Interviewer: What surface does this minibinder cover on its target, a bacterial IS110-like transposase N-terminal domain-containing protein?

The target sequence is: MNYKQNEKINQVKESTLVVGIDIGSTTQHARAFDWRGIELGKVFPFSNSREGFESFKAWMQHLQDKYKKLDAIVGIEPTGHYWFDLGAYLEDEGILLVMVNPYAVKQTGQ

The starting binder, 80 residues long, is: MSLSQIKDFADFFVKRFLGTPVGQILGMNAVNSYSLEDRKEFLKLLKKARKEFEKKYGKKAKEGLKMFDNFIKKVEKAIQ

In silico complex, binder last:
Amino acid sequence: MNYKQNEKINQVKESTLVVGIDIGSTTQHARAFDWRGIELGKVFPFSNSREGFESFKAWMQHLQDKYKKLDAIVGIEPTGHYWFDLGAYLEDEGILLVMVNPYAVKQTGQ
Amino acid sequence: MSLSQIKDFADFFVKRFLGTPVGQILGMNAVNSYSLEDRKEFLKLLKKARKEFEKKYGKKAKEGLKMFDNFIKKVEKAIQ
Repeated sequence: MNYKQNEKINQVKESTLVVGIDIGSTTQHARAFDWRGIELGKVFPFSNSREGFESFKAWMQHLQDKYKKLDAIVGIEPTGHYWFDLGAYLEDEGILLVMVNPYAVKQTGQ
Repeated sequence: MSLSQIKDFADFFVKRFLGTPVGQILGMNAVNSYSLEDRKEFLKLLKKARKEFEKKYGKKAKEGLKMFDNFIKKVEKAIQ
């Protein structure tokens, strides 16, 4: 009945592909891991462009098919603003993005 | 897992996931799949990364340090 039922689709399970991206100014480098932390495939470079983002999605879908992964979570260490276009693309595609920011959690009303 | 696989995952995980609720789930799922020996090695790497995190971001990154310390405690419990 409540929206809380949808929160479970974001849980990390054995069927979850875990993707991390190293953000660069021109080229991003993606690596994929299974739920145990074992790397799947090889590092995948892609450009900060619509064509690059589409190739990244295809690469990710290929790994999901090969390793029977039903969903994916993308994590980044956000530096600067170069991730903004990728972030918008992932949101439009419904791909979960998480980001670590060591300061954002502490900067509230002190 | 081999030592290099554990090191690779620890570095990957800490930088991109540890400070998130999803990362807490991912990390414990991984740790729960490890042998006792691999859990101990992973814990050692986490403690090293915790020191490097504090050195890089300083004491003011209190919530990041807290999430780090909470996760380390969970791994320590999984070794007991």

Designer: It covers largely hydrophobic strands, including target Val18, Gly20, Phe33, Ile73, Gly75 and Val98, and loops around Arg36 and Tyr103. The binder's first two helices lie against the strands, while its third reaches the Tyr103 loop. All structures and binding changes here are computed predictions, not measurements. Each variant is compared with the template, the best design so far.

Interviewer: Is there any binding benefit from Ser33Gln, in helix 2?

Designer: No benefit and no harm are predicted. Glutamine rests against target Arg36 as serine does, though binder Ala30 loses its contact there. Serine stays.

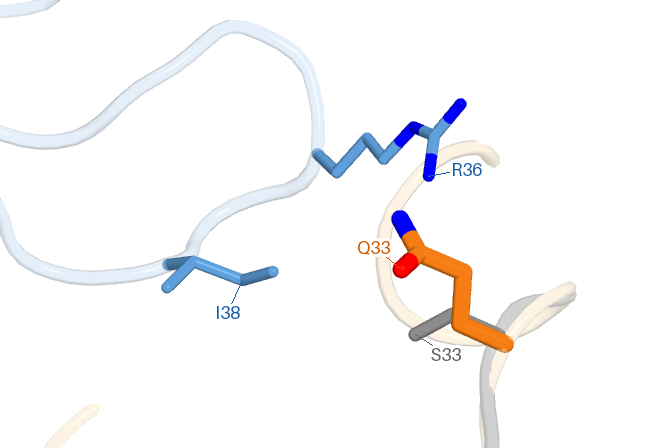
Ser33Gln with the old binder laid onto the new pose, showing the old side chain in gray, the new in orange, and target Arg36 and Ile38 in blue. The close-ups each come from a single predicted structure, whose polar contacts are dashed; the text counts only contacts that most of the models share.

Interviewer: Does Lys60Arg, in the loop after helix 3, compromise recognition of the target?

Designer: No, predicted recognition is about the same. Lysine has no steady partner here and arginine only grazes target Tyr103, so the template keeps lysine.

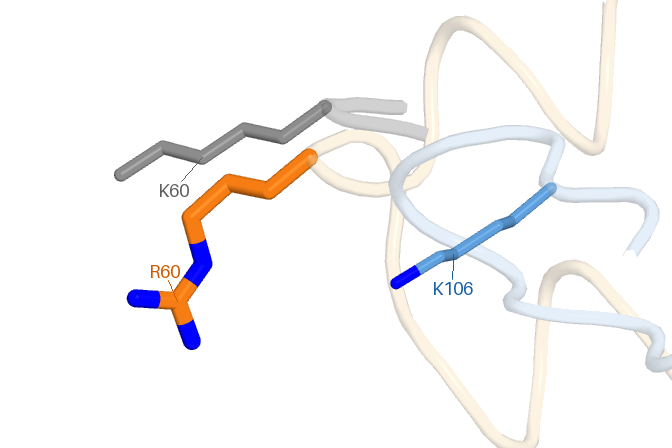
Lys60Arg, shown with target Lys106.

Interviewer: Is binding preserved with Val22Ile, in helix 2?

Designer: Preserved and greatly improved in the model, making this the new template. Valine touches target Ile73 and Val98, while isoleucine settles on Ile73. Binder Phe17 also gains Ile73, and binder Ile25 loses target Val12. The extra carbon may tighten the hydrophobic packing, though the contacts hardly explain so large a gain.

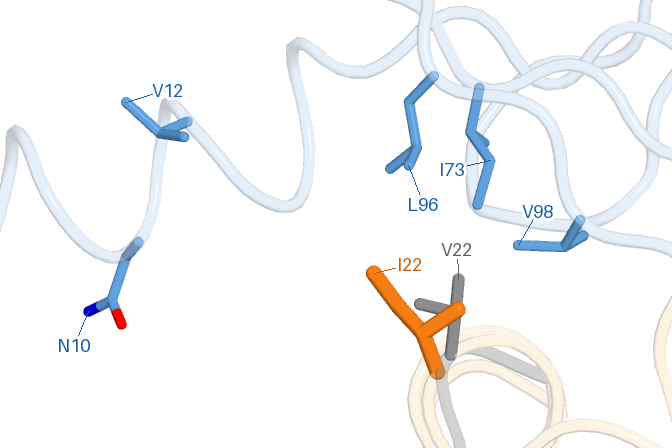
Val22Ile, with target Val12, Ile73, Leu96 and Val98.

Interviewer: Any benefit from Arg16Phe, in helix 1?

Designer: Yes, a predicted benefit, and it is carried forward. Phenylalanine keeps arginine's contacts with target Gly20, Gly75 and Ile76 and adds Ile21 and Asp22. Glycines leave the strand backbone exposed, which probably suits a flat ring. Binder Lys15 gains a salt bridge to target Asp22 and contact with Glu77. Meanwhile, binder Phe53 and Tyr57 leave target Pro102, and Tyr57 loses its hydrogen bond to Glu77.

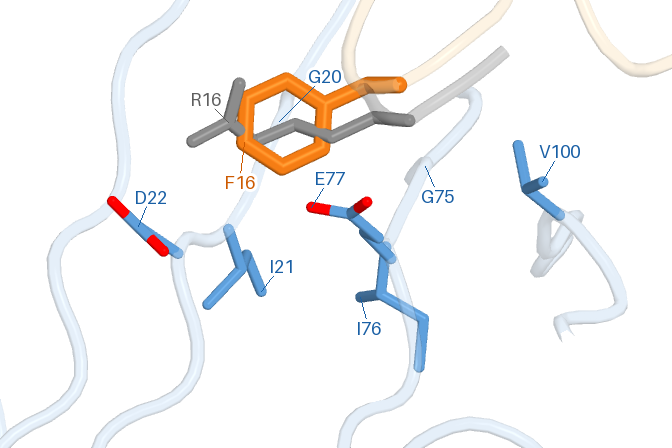
Arg16Phe, with target Gly20, Ile21, Asp22, Gly75 and Ile76.

Interviewer: Does Leu26Gln, in helix 2, compromise recognition?

Designer: Yes, predicted recognition suffers, and leucine stays. Leucine lies against target Ile73, whereas glutamine meets Val12 and Val18. Placing a polar amide among those nonpolar side chains is probably costly.

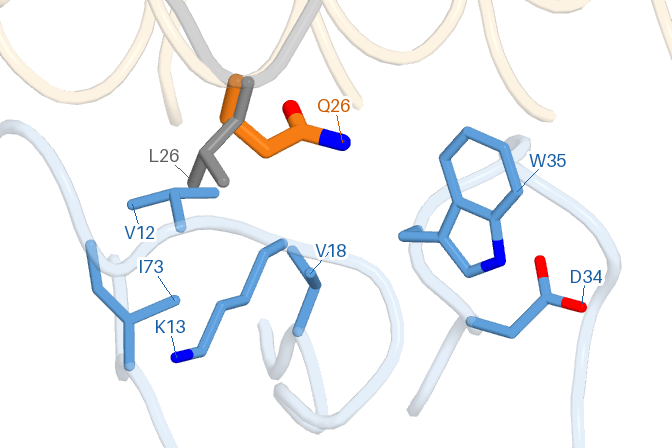
Leu26Gln, with target Val12, Val18, Trp35 and Ile73.

Interviewer: Is binding preserved with Thr20Phe, in the loop after helix 1?

Designer: No, it's predicted to fall, so threonine stays. The ring extends threonine's contact with target Val98 to Met99 and Val100, and binder Lys15 gains a salt bridge to target Glu77. However, binder Ile22 loses a contact with Val98 that the template shows in this comparison. The bulk may disturb neighbouring packing.

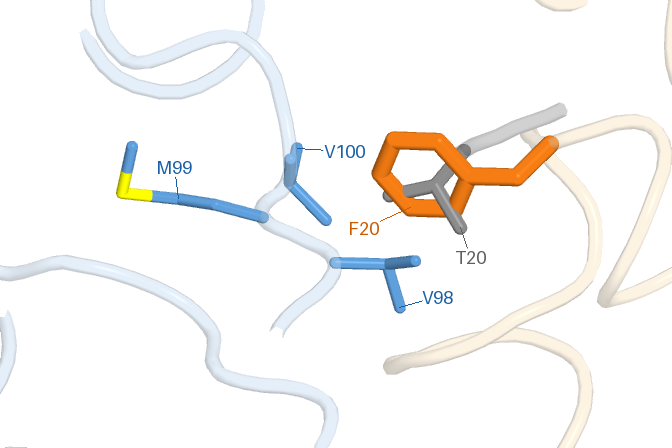
Thr20Phe, with target Val98, Met99 and Val100.

Interviewer: Does binding gain anything from Phe12Ile, in helix 1?

Designer: Nothing. It's a predicted liability. Phenylalanine spans target Val18, Val19, Gly20 and Phe33, while isoleucine reaches only Phe33. Contact with target Glu77 also passes from binder Lys15 to Phe16. The shorter, branched side chain apparently cannot cover the strand, and the ring stays.

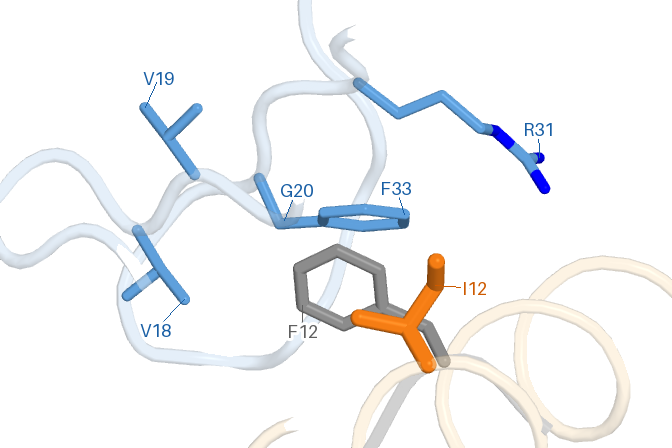
Phe12Ile, with target Val18, Val19, Gly20 and Phe33.

Interviewer: Does Ser33Lys compromise recognition?

Designer: Yes, severely in the model. Serine now sits against target Trp35, and lysine keeps that contact while adding a salt bridge to target Glu14. These contacts don't explain the loss. Serine remains.

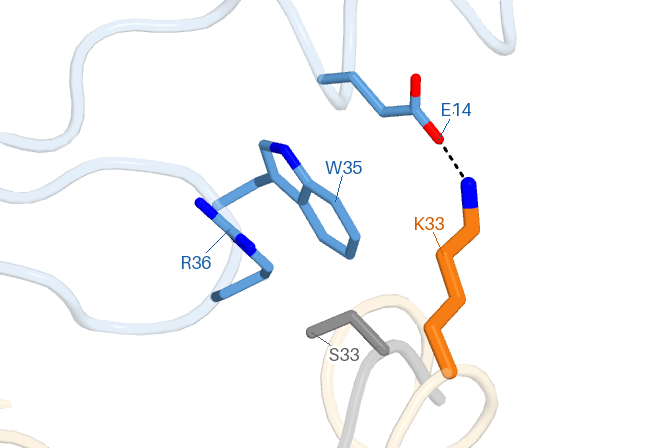
Ser33Lys, with target Glu14, Trp35 and Arg36.

Interviewer: Is binding preserved in Gln5Asn/Tyr34Thr, which changes helix 1 and the loop after helix 2?

Designer: No, predicted binding drops sharply, and neither mutation is kept. In the template, Gln5 brushes target Gly37 and Ile38, and Tyr34 hydrogen-bonds to the backbone of target Arg36. The variant cannot be placed reliably, so its contacts are unknown, and either mutation or both could be responsible.

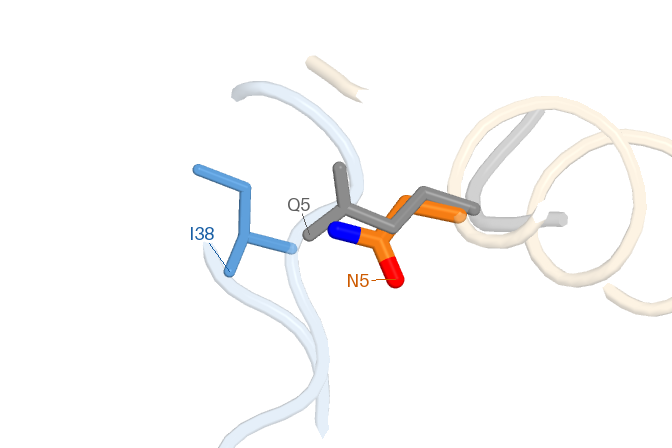
Gln5Asn, shown with target Ile38.

Interviewer: Any benefit from Gly19Leu/Glu63Lys, in the loop after helix 1 and in helix 4?

Designer: Yes, a predicted benefit, and both enter the template. Leucine packs against target Val100, which glycine scarcely reaches. Lysine meets target Ala104, where glutamate has no steady contact. Binder Phe53 and Tyr57 regain target Pro102, and Tyr57 recovers its hydrogen bond to Glu77. Added packing may explain the gain, but neither mutation can be credited alone.

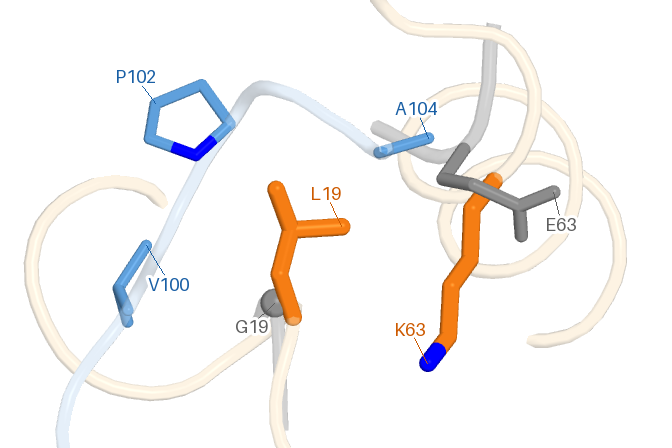
Gly19Leu/Glu63Lys, with target Val100, Pro102 and Ala104.

Interviewer: Does Phe17Tyr, in helix 1, compromise recognition?

Designer: No, modelled recognition is essentially unaffected. The ring still covers target Val18, Val19, Ile73, Gly75 and Val98 but loses Val74, and tyrosine adds hydrogen bonds to the backbone of Val19, Ile73 and Gly75. Those may only repay the cost of taking the hydroxyl out of water. Phenylalanine stays.

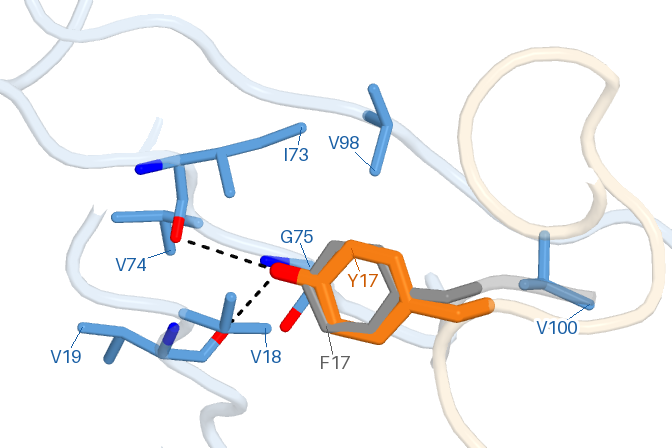
Phe17Tyr, with target Val18, Val19, Ile73, Gly75 and Val98.

Interviewer: Is binding preserved with Asn29His, in helix 2?

Designer: Yes, essentially preserved in the prediction. Asparagine skims target Trp35, while histidine leans on Lys13. The exchange brings no evident advantage, so the template is unchanged.

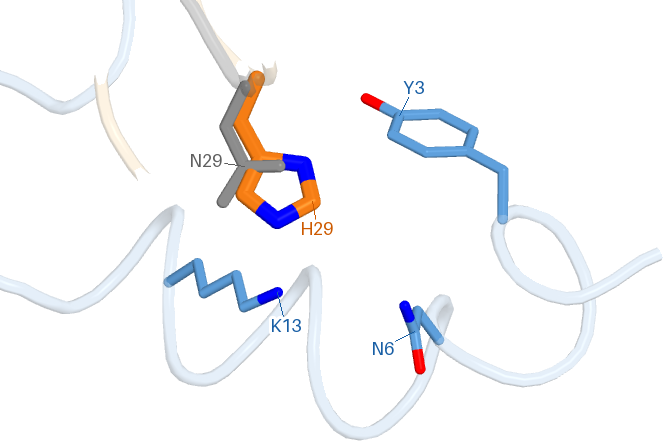
Asn29His, with target Tyr3, Asn6 and Lys13.

Interviewer: Any benefit from Ala61Pro, in the loop before helix 4?

Designer: Neither benefit nor harm is expected. Proline keeps alanine's contact with target Tyr103 and adds Pro102. The loop seems to tolerate the more rigid residue, but alanine stays.

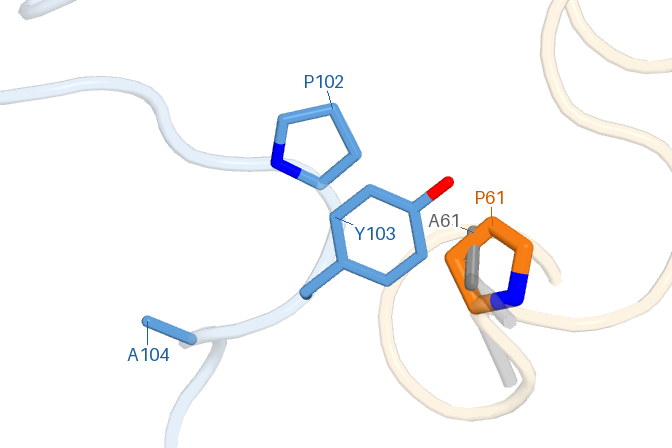
Ala61Pro, with target Pro102, Tyr103 and Ala104.

Interviewer: Does Ala30Leu, in helix 2, compromise recognition?

Designer: Yes, computed recognition is weaker. Both side chains touch target Arg36, so the contacts offer no clear cause. Space may be limited there, and the template keeps alanine.

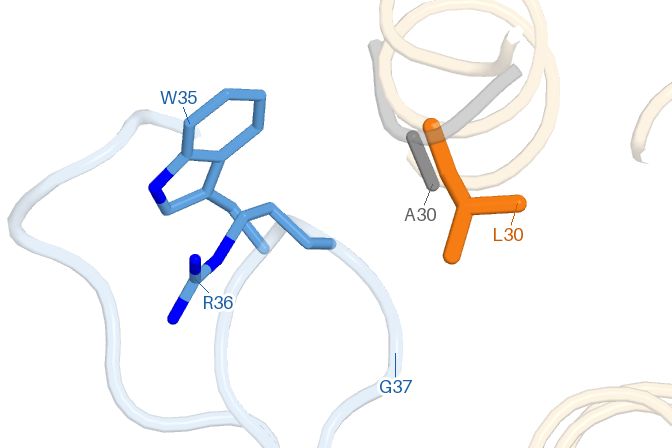
Ala30Leu, with target Trp35, Arg36 and Gly37.

Interviewer: Is binding preserved in the Lys60Gly variant?

Designer: Yes, predicted binding holds about level. Lysine now rests on target Tyr103. Glycine hardly reaches it, but binder Tyr57 gains a backbone hydrogen bond there. With arginine also tolerated, this side chain seems to matter little. Lysine remains.

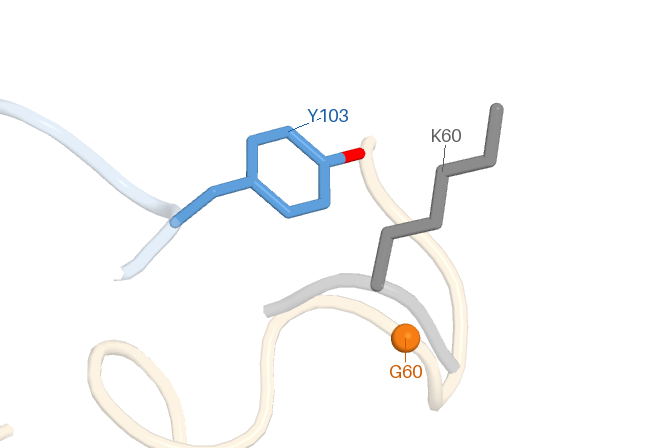
Lys60Gly, shown with target Tyr103.

Interviewer: Any benefit from Ala30Trp/Lys63Ala?

Designer: None. It's a large predicted liability and is dropped. Tryptophan keeps target Arg36, adds Val18 and Trp35, and hydrogen-bonds to the backbone of Asp34 and Trp35. Position 63 still touches target Ala104, and binder Gly64 gains a backbone hydrogen bond with target Pro102. But binder Tyr34 loses its bond to the Arg36 backbone. Crowding at position 30 would fit the leucine result, though Lys63Ala may contribute.

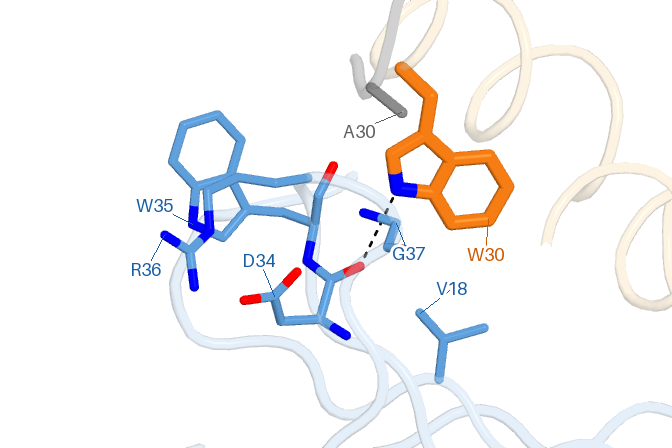
Ala30Trp, with target Val18, Asp34, Trp35 and Arg36.

Interviewer: Does Leu26Asn compromise recognition?

Designer: Yes, the model has it weakening. Leucine only lightly touches target Trp35 and Ile73 in this template, and asparagine retains just the faint Trp35 contact. Together with the glutamine result, this suggests a need for a hydrophobic residue, perhaps partly to support the binder's own fold. Leucine stays.

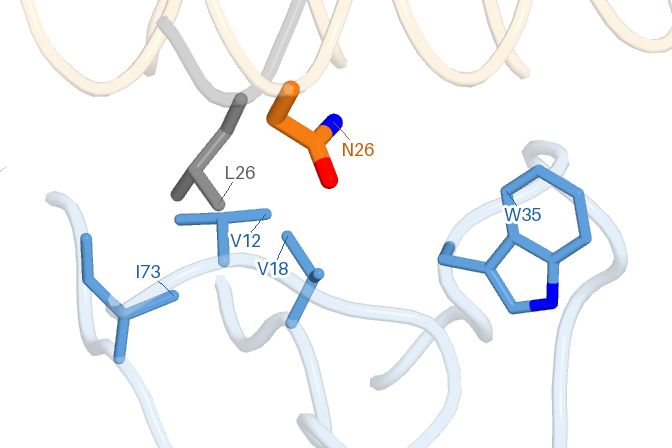
Leu26Asn, with target Val12, Val18, Trp35 and Ile73.

Interviewer: Is binding preserved with Phe16Thr?

Designer: No, it's greatly reduced in the prediction. Threonine keeps target Gly75 but gives up Gly20, Ile21, Asp22 and Ile76. Elsewhere, binder Ile22, Gly64 and Met67 gain target Gln107, Pro102 and Val105 respectively, while binder Lys63 loses Ala104. Threonine is probably too small to cover the glycine patch, so phenylalanine stays.

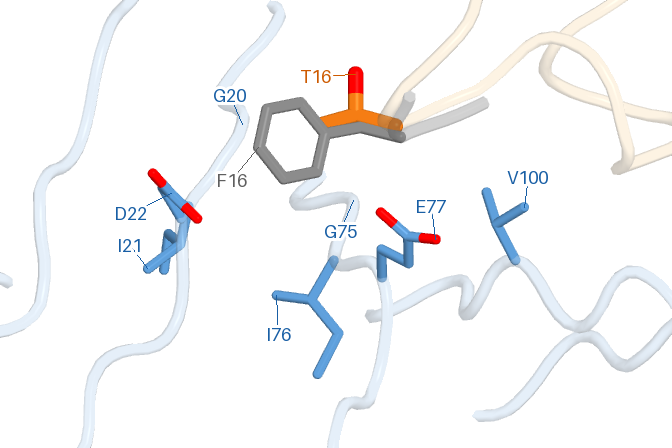
Phe16Thr, with target Gly20, Ile21, Asp22, Gly75 and Ile76.

Interviewer: Any benefit from Tyr57Phe, in helix 3?

Designer: No predicted benefit, and no harm. Both rings lie against target Pro102 and Tyr103. Removing the hydroxyl removes the hydrogen bond to target Glu77, which therefore seems dispensable. The template keeps tyrosine.

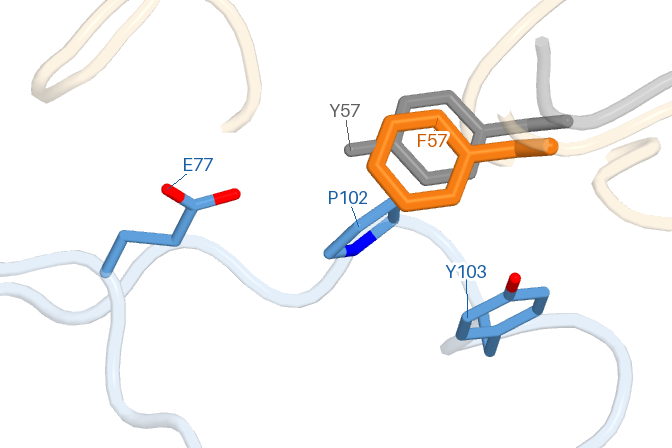
Tyr57Phe, with target Glu77, Pro102 and Tyr103.

Interviewer: Which design comes out best overall?

Designer: The one carrying Arg16Phe/Gly19Leu/Val22Ile/Glu63Lys. It is predicted to bind far better than the start, with a confidently modelled interface.

Its sequence is: MSLSQIKDFADFFVKFFLLTPIGQILGMNAVNSYSLEDRKEFLKLLKKARKEFEKKYGKKAKKGLKMFDNFIKKVEKAIQ

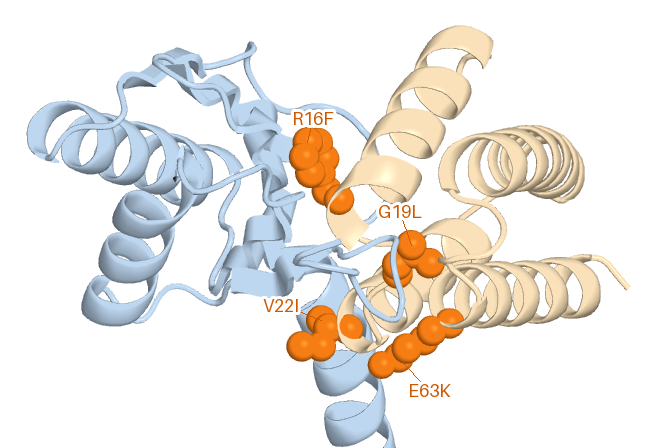
The whole final complex, with the target in pale blue, the binder in pale orange, and side chains that differ from the start as orange spheres.

Interviewer: What does this target want from a binder?

Designer: The predictions favor aromatic rings at binder positions 12, 16 and 17, covering the target's strands around Val18, Gly20 and Gly75. Phenylalanine suits each, and tyrosine is tolerated at 17. Beside them, they favor isoleucine at 22 and leucine at 26, near target Ile73. Binder Leu19 and Lys63 help as a pair, reaching target Val100 and Ala104. Either tyrosine or phenylalanine serves at 57, and positions 29, 60 and 61 tolerate the changes tried.

They disfavor smaller side chains at binder positions 12 and 16, polar amides at 26, bulk at 20 and 30, lysine at 33, and shortening Gln5 and Tyr34 together. An added salt bridge or hydrogen bond is no guarantee of better predicted binding. What the predictions appear to favor most is hydrophobic coverage of the strands, with each side chain sized to its space.